# Reading substitutions in a minibinder against a winged helix protein

The starting design is a 71-residue minibinder that lays two helices against its target, a winged helix DNA-binding protein from Umezawaea, and tucks its tail between the target's helices and strands. Nothing here is measured: both structures and outcomes are computed predictions.

Target: MTEPQTTARRIAVLHHGAESTARTVDAHAAVLARDDVSAAIASTEALESACEAALAGAGQVRADGAPLVRRLSRNRVTAPWCDLVSRLSRQVPPFGGSAREVVEERLRATGLLLAWCAVEGWAAELRELPAPPEHVGGDGPRSNPFSTPVRLRHGWALIGRGLDVEVSEREVRTWRELDGRPVGEVSAALRRHDPRERPEDTAATVAWLVRRGVVEAPPRVLLSGGTASRALPR

Starting binder: MSLFSLNKKMSYEEFAKILKEGYKNISEELGLTEEQYKEVQKIMNKQLKHYKKLFEKFGENASLDIPFWFL

Co-folded model of the target and the binder:
């Protein structure tokens, strides 16, 4: 029998996660249809729902009527994300540019939040979130924002944008840490959970995830002193 | 096997069956009260309605990024 508060938290995470996923699909559809207004609206709503899932995962199951950004700033777990969410919510595509870049930034943030809610925020009340993507500001490997971890009966999958990659729980944990920081820092973060994690194992996992298309790595990270034309593996 | 093979499309009816099974499994895991069960059913039904509209608009291509959190 689960504790009543645990069940309420999980239902709230499920509710907001489901809404965020639906808005993510709407944003993808709008981008394909070249409907910039709908894409901007749907991607904003996807991000906001992912933030609600994170607040629920961190124990704020019921909204208190305050604006989302204020609620994020007041919660110790979500506060580090407040500035990024505020910027992404107000971001407007440049004149003559496309909505795609803005939408992709919002959906990348959305995907990271949902991944943590689906794994850490489901199992237990969230104690922390990963660093916001802009917090690290590196050229390292970065998880594809259009892939979402899905818990299977006997493992996990990263699913999205024509991708279906079966992964272990360790590989999901690795994937969710990939925010552009160097692989060495990612490996150190993973050792907090499993002290036996070795940098070469982390690097091998990242390389495999890049080959499967669920992780993006800039050419500079993949090419020690080489040219961008040898670029990203697919 | 993964629920959403990247190389296989499905009908809305196939998708809905998978989604309903996922929500059934979640409901059994959670040990819901009657009120909580109704809440989860409402979440599921809203998703089914939303994705039905997407399948009507896009056909079997609508099976893109639809995660099942707990299958």
């Amino acid at each position: 029998m689960t504790e009543p508060q645990t069940t309420a938290r999980r239902i709230a995470v499920l509710h907001h996660g489901a809404e965020s996923t639906a808005r993510t699909v709407d944003a993808h559809a709008a981008v394909l249809a070249r409907d910039d207004v709908s894409a901007a609206i749907a991607s904003t709503e996807a991000l906001e729902s992912a933030c609600e899932a994170a607040l629920a995962g961190a124990g704020q199951v019921r909204a208190d009527g305050a604006p989302l950004v204020r609620r994020l700033s007041r919660n110790r777990v979500t506060a580090p994300w407040c500035d990024l969410v505020s910027r992404l919510s107000r971001q407007v595509p440049p004149f003559g540019g496309s909505a795609r870049e803005v939408v992709e930034e919002r959906l990348r943030a959305t995907g990271l939040l949902l991944a943590w809610c689906a794994v850490e925020g489901w199992a237990a009340e969230l104690r922390e979130l990963p660093a916001p993507p802009e917090h690290v500001g590196g050229d390292g490997p970065r998880s594809n924002p259009f892939s979402t971890p899905v818990r299977l009966r006997h493992g996990w999958a990263l699913i999205g944008r024509g991708l279906d990659v079966e992964v272990s729980e360790r590989e999901v944990r690795t994937w969710r840490e990939l925010d552009g920081r160097p692989v060495g820092e990612v490996s150190a973060a993973l050792r907090r959970h499993d002290p036996r994690e070795r940098p070469e194992d982390t690097a091998a996992t990242v390389a495999w995830l890049v080959r499967r298309g669920v992780v993006e790595a800039p050419p500079r990270v993949l090419l020690s002193g080489g040219t961008a034309s040898r670029a990203l593996p697919r | 096997m993964s629920l959403f093979s990247l190389n296989k499309k499905m009908s809305y009816e196939e998708f809905a069956k998978i989604l309903k099974e996922g929500y059934k499994n979640i409901s059994e895991e959670l040990g819901l009260t009657e009120e909580q069960y109704k809440e989860v059913q409402k979440i599921m039904n809203k998703q089914l309605k939303h994705y039905k509209k997407l399948f009507e608009k896009f056909g079997e291509n609508a099976s893109l990024d639809i995660p099942f959190w707990f299958l």

Every substitution is in the binder, and each mutant is built on and compared with the incumbent, the best design so far.

## Isoleucine in place of Leu32

Problem: Is any binding benefit predicted from Ile32?

Solution: None; it is a large predicted liability. Leu32, in a loop, only grazes target Thr7 and Ile11, yet the mutant cannot be placed reliably. Branching nearer the backbone may disturb the loop.

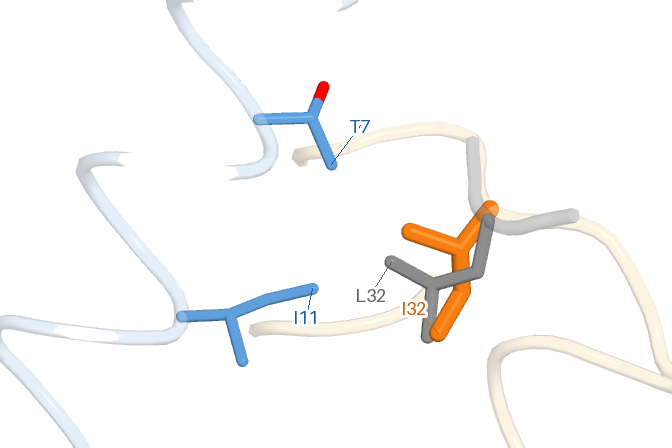
Isoleucine in place of Leu32, overlaid on the earlier pose near target Thr7 and Ile11, with the old side chain gray, the new orange and target residues blue. Each close-up shows one of several predicted models, with close polar atoms joined by dashes; some don't hold up in repeat predictions, and the text doesn't count them.

## Glutamate in place of Leu71

Problem: Before Glu71 goes on an order sheet, is it expected to hurt binding?

Solution: Yes, predicted binding suffers badly. The terminal Leu71 makes backbone hydrogen bonds with target Arg151 and Arg153, while the mutant finds no dependable pose. Leucine's hydrophobic shape may help seat that backbone.

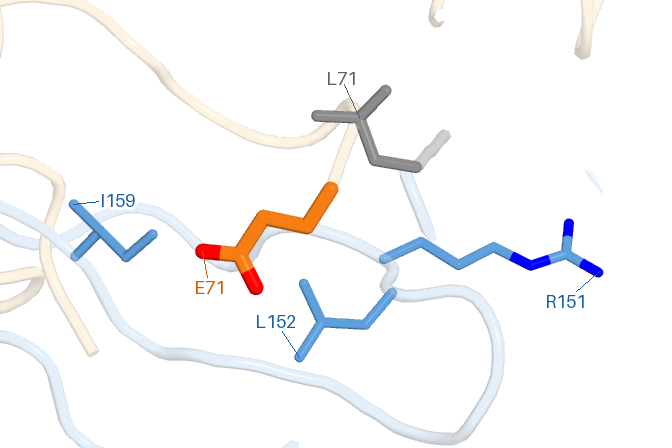
Glutamate in place of Leu71, overlaid near target Arg151, Leu152 and Ile159.

## Leucine in place of Ile26, methionine in place of Phe58, isoleucine in place of Leu71

Problem: Does this mutant gain or lose predicted affinity?

Solution: It loses a great deal. Leu26 still meets target Leu14, but Met58 gives up target Ala29 and Ile71 loses the backbone pairing. The second helix also loses contacts with target Ala18, Glu19 and Asp26, despite gains elsewhere. No one substitution can be blamed.

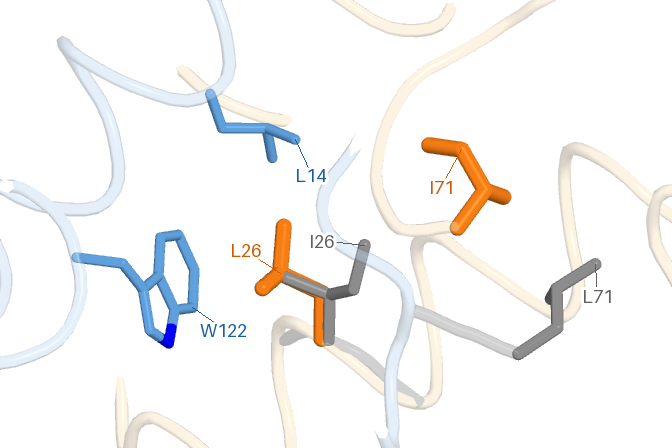
Isoleucine in place of Leu71 and leucine in place of Ile26, with target Leu14 and Trp122.

## Leucine in place of Asp65, valine in place of Phe68, phenylalanine in place of Trp69

Problem: Do these substitutions strengthen or weaken the modelled complex?

Solution: Neither, so the incumbent stays. Phe69 adds target Val13 and Leu14 but drops Leu114. Leu65 forfeits hydrogen bonds to target His28 and Arg161, and Val68 loses a faint contact with target Val150. Gains and losses may cancel.

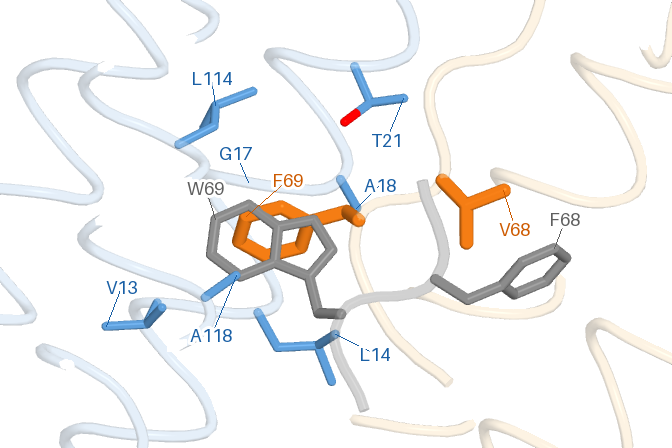
Phenylalanine in place of Trp69 and valine in place of Phe68, near target Val13, Leu14 and Gly17.

## Aspartate in place of Asn25

Problem: Does Asp25 improve predicted binding?

Solution: No, it makes it much worse. Asn25, in the first helix, hydrogen-bonds to target Arg153, which aspartate hardly reaches despite its complementary charge. Binder Glu29 forms the salt bridge instead, and Leu71 loses its backbone bond to target Arg151.

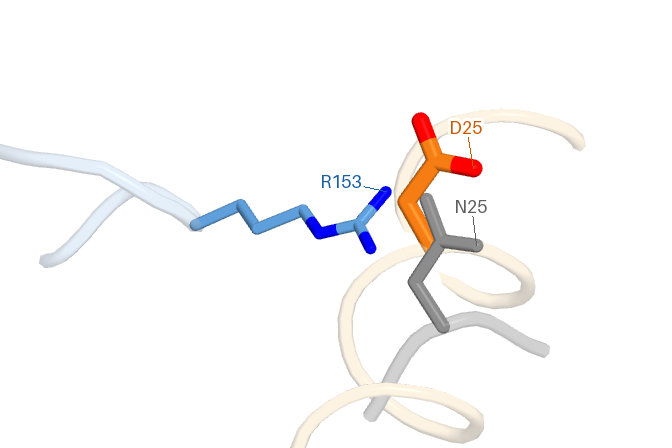
Aspartate in place of Asn25, beside target Arg153.

## Phenylalanine in place of Trp69

Problem: Any binding benefit from Phe69 alone?

Solution: Yes, a predicted benefit, and this mutant becomes the incumbent. Phenylalanine keeps tryptophan's contacts with target Gly17, Leu114 and Ala118, adds Val13, Leu14 and Cys117, and gains a backbone bond to Arg151. The smaller ring seems to fit this hydrophobic pocket better.

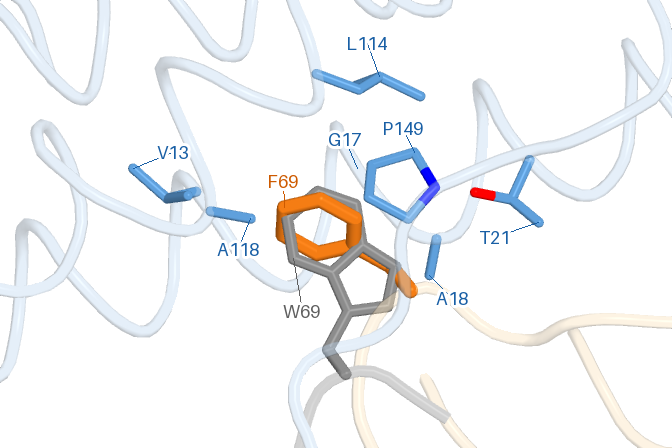
Phenylalanine in place of Trp69, among target Val13, Gly17, Leu114 and Ala118.

## Tyrosine in place of Phe4, isoleucine in place of Asn25, tryptophan in place of Phe58

Problem: Before ordering this mutant, should we expect harm to binding?

Solution: Yes, predicted binding suffers. Tyr4 loses a glancing contact with target Asp164, Ile25 touches target Arg153 without a hydrogen bond, and Trp58 keeps target Ala29. The binder shifts, drawing Phe69 off target Leu14 and Cys117.

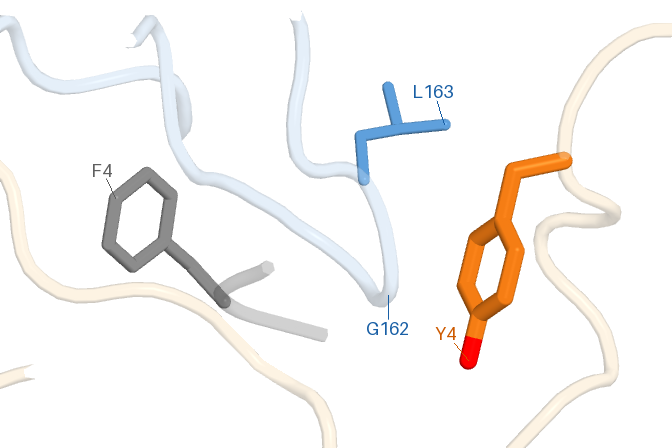
Tyrosine in place of Phe4, near target Gly162 and Leu163.

## Glutamine in place of Tyr51, tyrosine in place of both Leu64 and Phe68

Problem: Is affinity expected to rise or fall?

Solution: Predicted affinity falls steeply, with no trustworthy pose. Tyr51 and Phe68 only brush the target around Thr21, and Leu64 makes no lasting contact, so the contacts leave this unexplained.

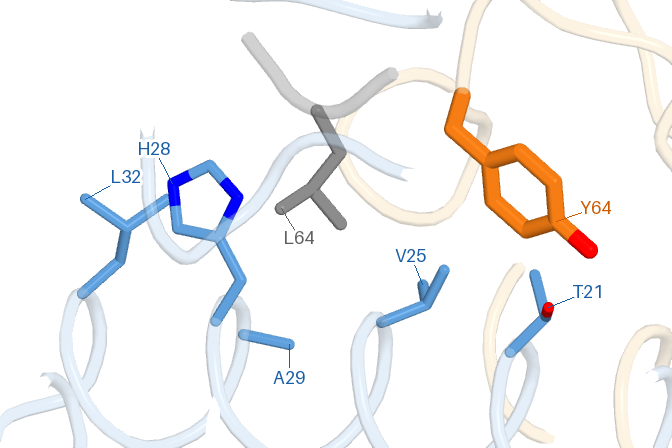
Tyrosine in place of Leu64, overlaid near target Val25, His28 and Leu32.

## Methionine in place of Gln36, leucine in place of Ile66, tyrosine in place of Leu71

Problem: Does this combination strengthen or weaken the modelled complex?

Solution: It weakens it greatly, leaving the pose uncertain. In the incumbent, Gln36 rests on target Ile11, Ile66 on Val25, and Leu71 on Val150 and Leu152. Losing Leu71 is again a suspect, though not isolated here.

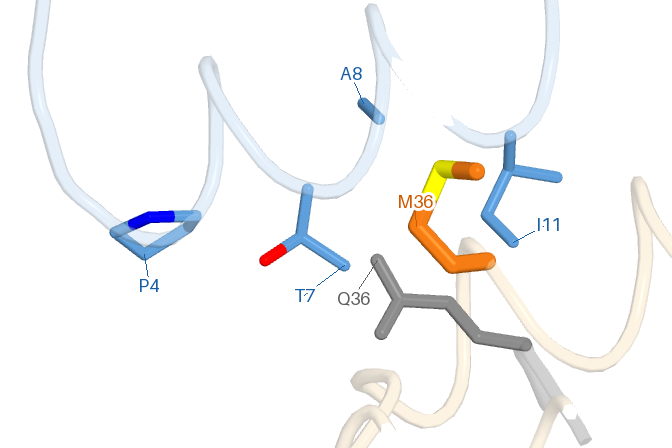
Methionine in place of Gln36, near target Thr7, Ala8 and Ile11.

## Alanine in place of Ser2, tyrosine in place of Gln36, asparagine in place of His50

Problem: Does this mutant improve predicted binding?

Solution: No, it is far worse and has no reliable placement. Ser2 has no stable contact to lose, but Gln36 meets target Ile11, and His50 hydrogen-bonds to target Arg23 and Asp26. The shorter asparagine may fail to reach them.

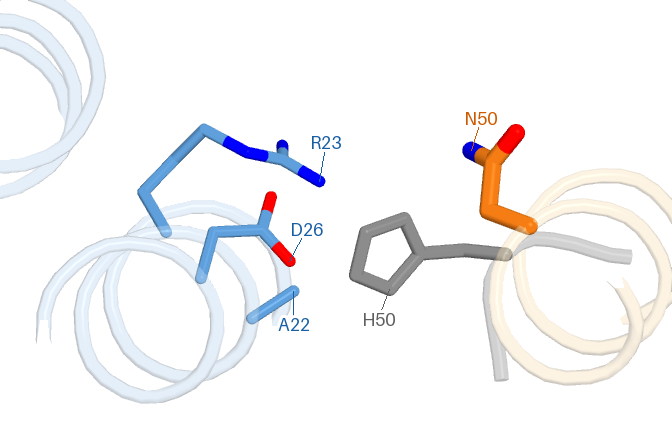
Asparagine in place of His50, overlaid near target Ala22, Arg23 and Asp26.

## Leucine in place of Asp65, histidine in place of Pro67, valine in place of Phe68

Problem: Do these substitutions bring any binding benefit?

Solution: Yes, a predicted benefit, and all carry forward. Leu65 trades target Arg161 for His28, and Val68 settles against target Val150. Where proline lies against target Val25, His67 also reaches Thr21 and Thr24 and hydrogen-bonds to Thr148. Only His67 distinguishes this mutant from the earlier neutral one, so its polar ring probably supplies the gain.

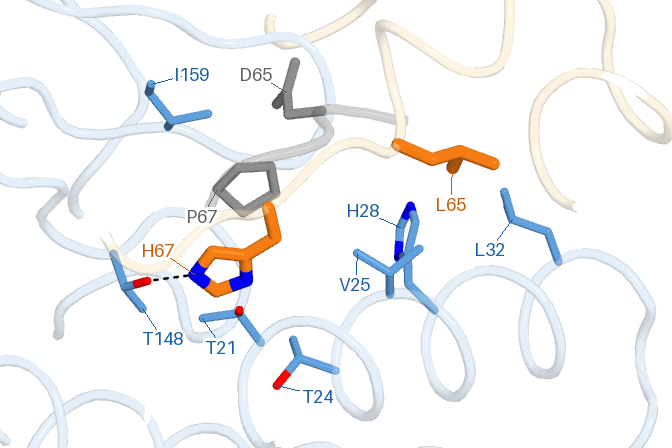
Histidine in place of Pro67 and leucine in place of Asp65, near target Thr21, His28 and Thr148.

## Phenylalanine in place of Glu39, tryptophan in place of Phe70

Problem: Before ordering this pair, should we expect it to hurt binding?

Solution: No, the prediction is essentially neutral, and the incumbent stays. Phe39 keeps target Ile11 and adds His15. Trp70 keeps target Arg151 but exchanges Leu14 for Trp122. The extra bulk seems tolerated without reward.

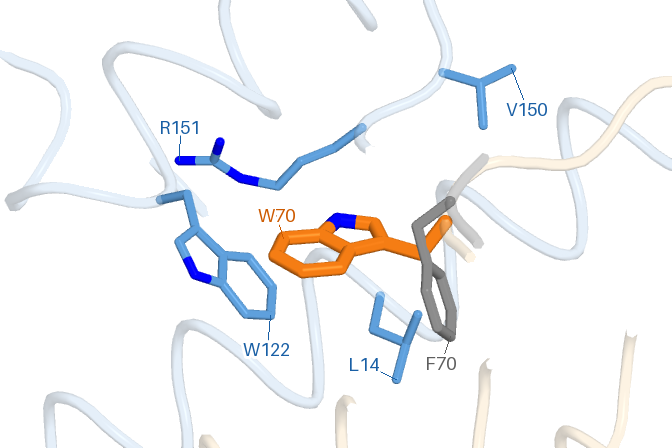
Tryptophan in place of Phe70, among target Leu14, Trp122 and Arg151.

## Alanine in place of Glu39, leucine in place of Gln47

Problem: Does this mutant gain or lose predicted affinity?

Solution: It loses heavily, and no convincing pose emerges. Both sites lie on the second helix, Glu39 against target Ile11 and Gln47 against target Ala18. Alanine may be too small, or leucine a poor substitute for the polar amide.

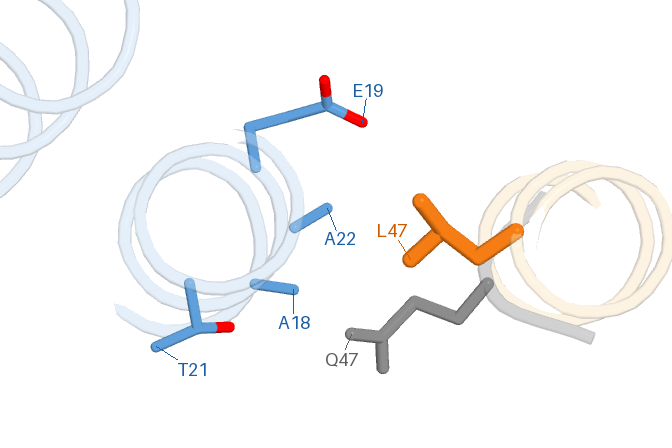
Leucine in place of Gln47, overlaid near target Ala18, Glu19 and Ala22.

## Phenylalanine in place of Leu6, valine in place of Ile26

Problem: Does this pair strengthen or weaken the modelled complex?

Solution: It strengthens it, and both carry forward. Leu6 has no persistent contact, whereas Phe6 lies against target Ile159 and Asp164 and hydrogen-bonds to the latter through its backbone. Val26 keeps isoleucine's contact with target Trp122. The added ring is a plausible cause, but neither substitution is tested alone.

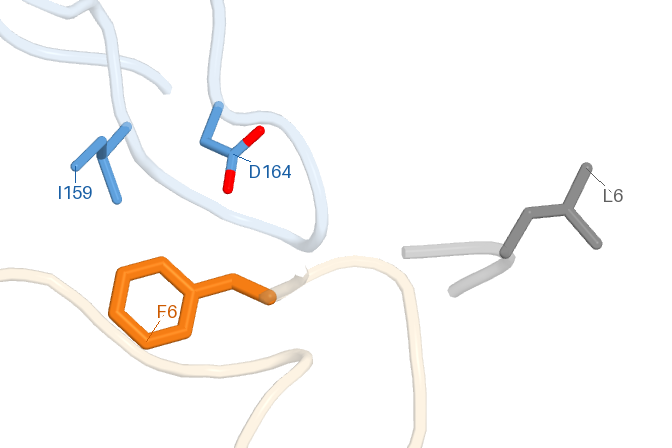
Phenylalanine in place of Leu6, beside target Ile159 and Asp164.

## Tyrosine in place of Leu3, asparagine in place of Ser5

Problem: Do these substitutions improve predicted binding?

Solution: No, they make it far worse, with no credible pose. Leu3 skims target Leu152, Asp164 and Glu166, and Ser5's backbone bonds to Asp164. Larger side chains may crowd this loop.

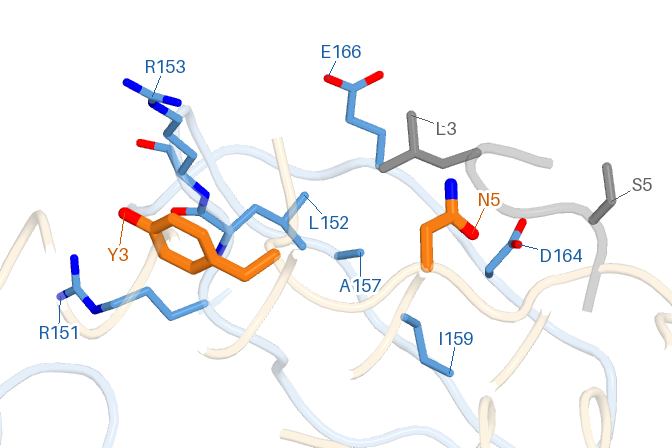
Tyrosine in place of Leu3 and asparagine in place of Ser5, overlaid near target Leu152, Asp164 and Glu166.

## What the target wants

The best design carries Phe6, Val26, Leu65, His67, Val68 and Phe69. It is predicted to bind far better than the start, with a confidently modelled interface.

Final binder: MSLFSFNKKMSYEEFAKILKEGYKNVSEELGLTEEQYKEVQKIMNKQLKHYKKLFEKFGENASLLIHVFFL

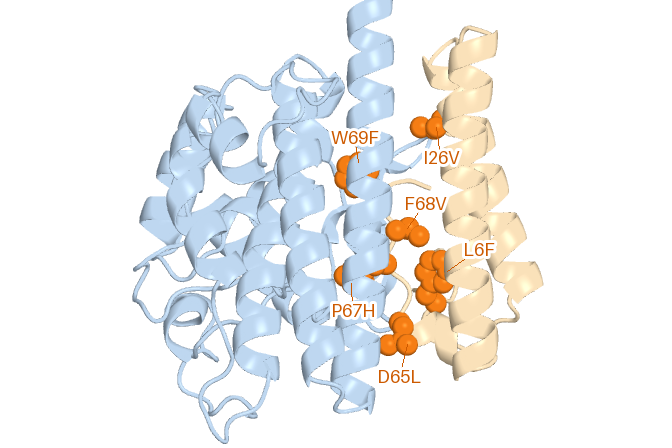
The final complex, with the target pale blue, the binder pale orange and substituted side chains as orange spheres.

The predictions favor a closely fitted binder tail: histidine at 67 among the target's threonines, phenylalanine at 69 in the hydrophobic pocket, an aromatic ring at 70, and leucine at 71 pairing with the target's strand at Arg151. They also favor Phe6 together with Val26, and a hydrogen-bonding Asn25 facing target Arg153.

Along the second helix, the modelled interface rests on binder Gln36 against target Ile11, Gln47 against Ala18 and His50 against Asp26, though none is tested alone. The predictions argue against isoleucine at binder position 32, aspartate at 25 and, in every mutant that tries it, replacing Leu71.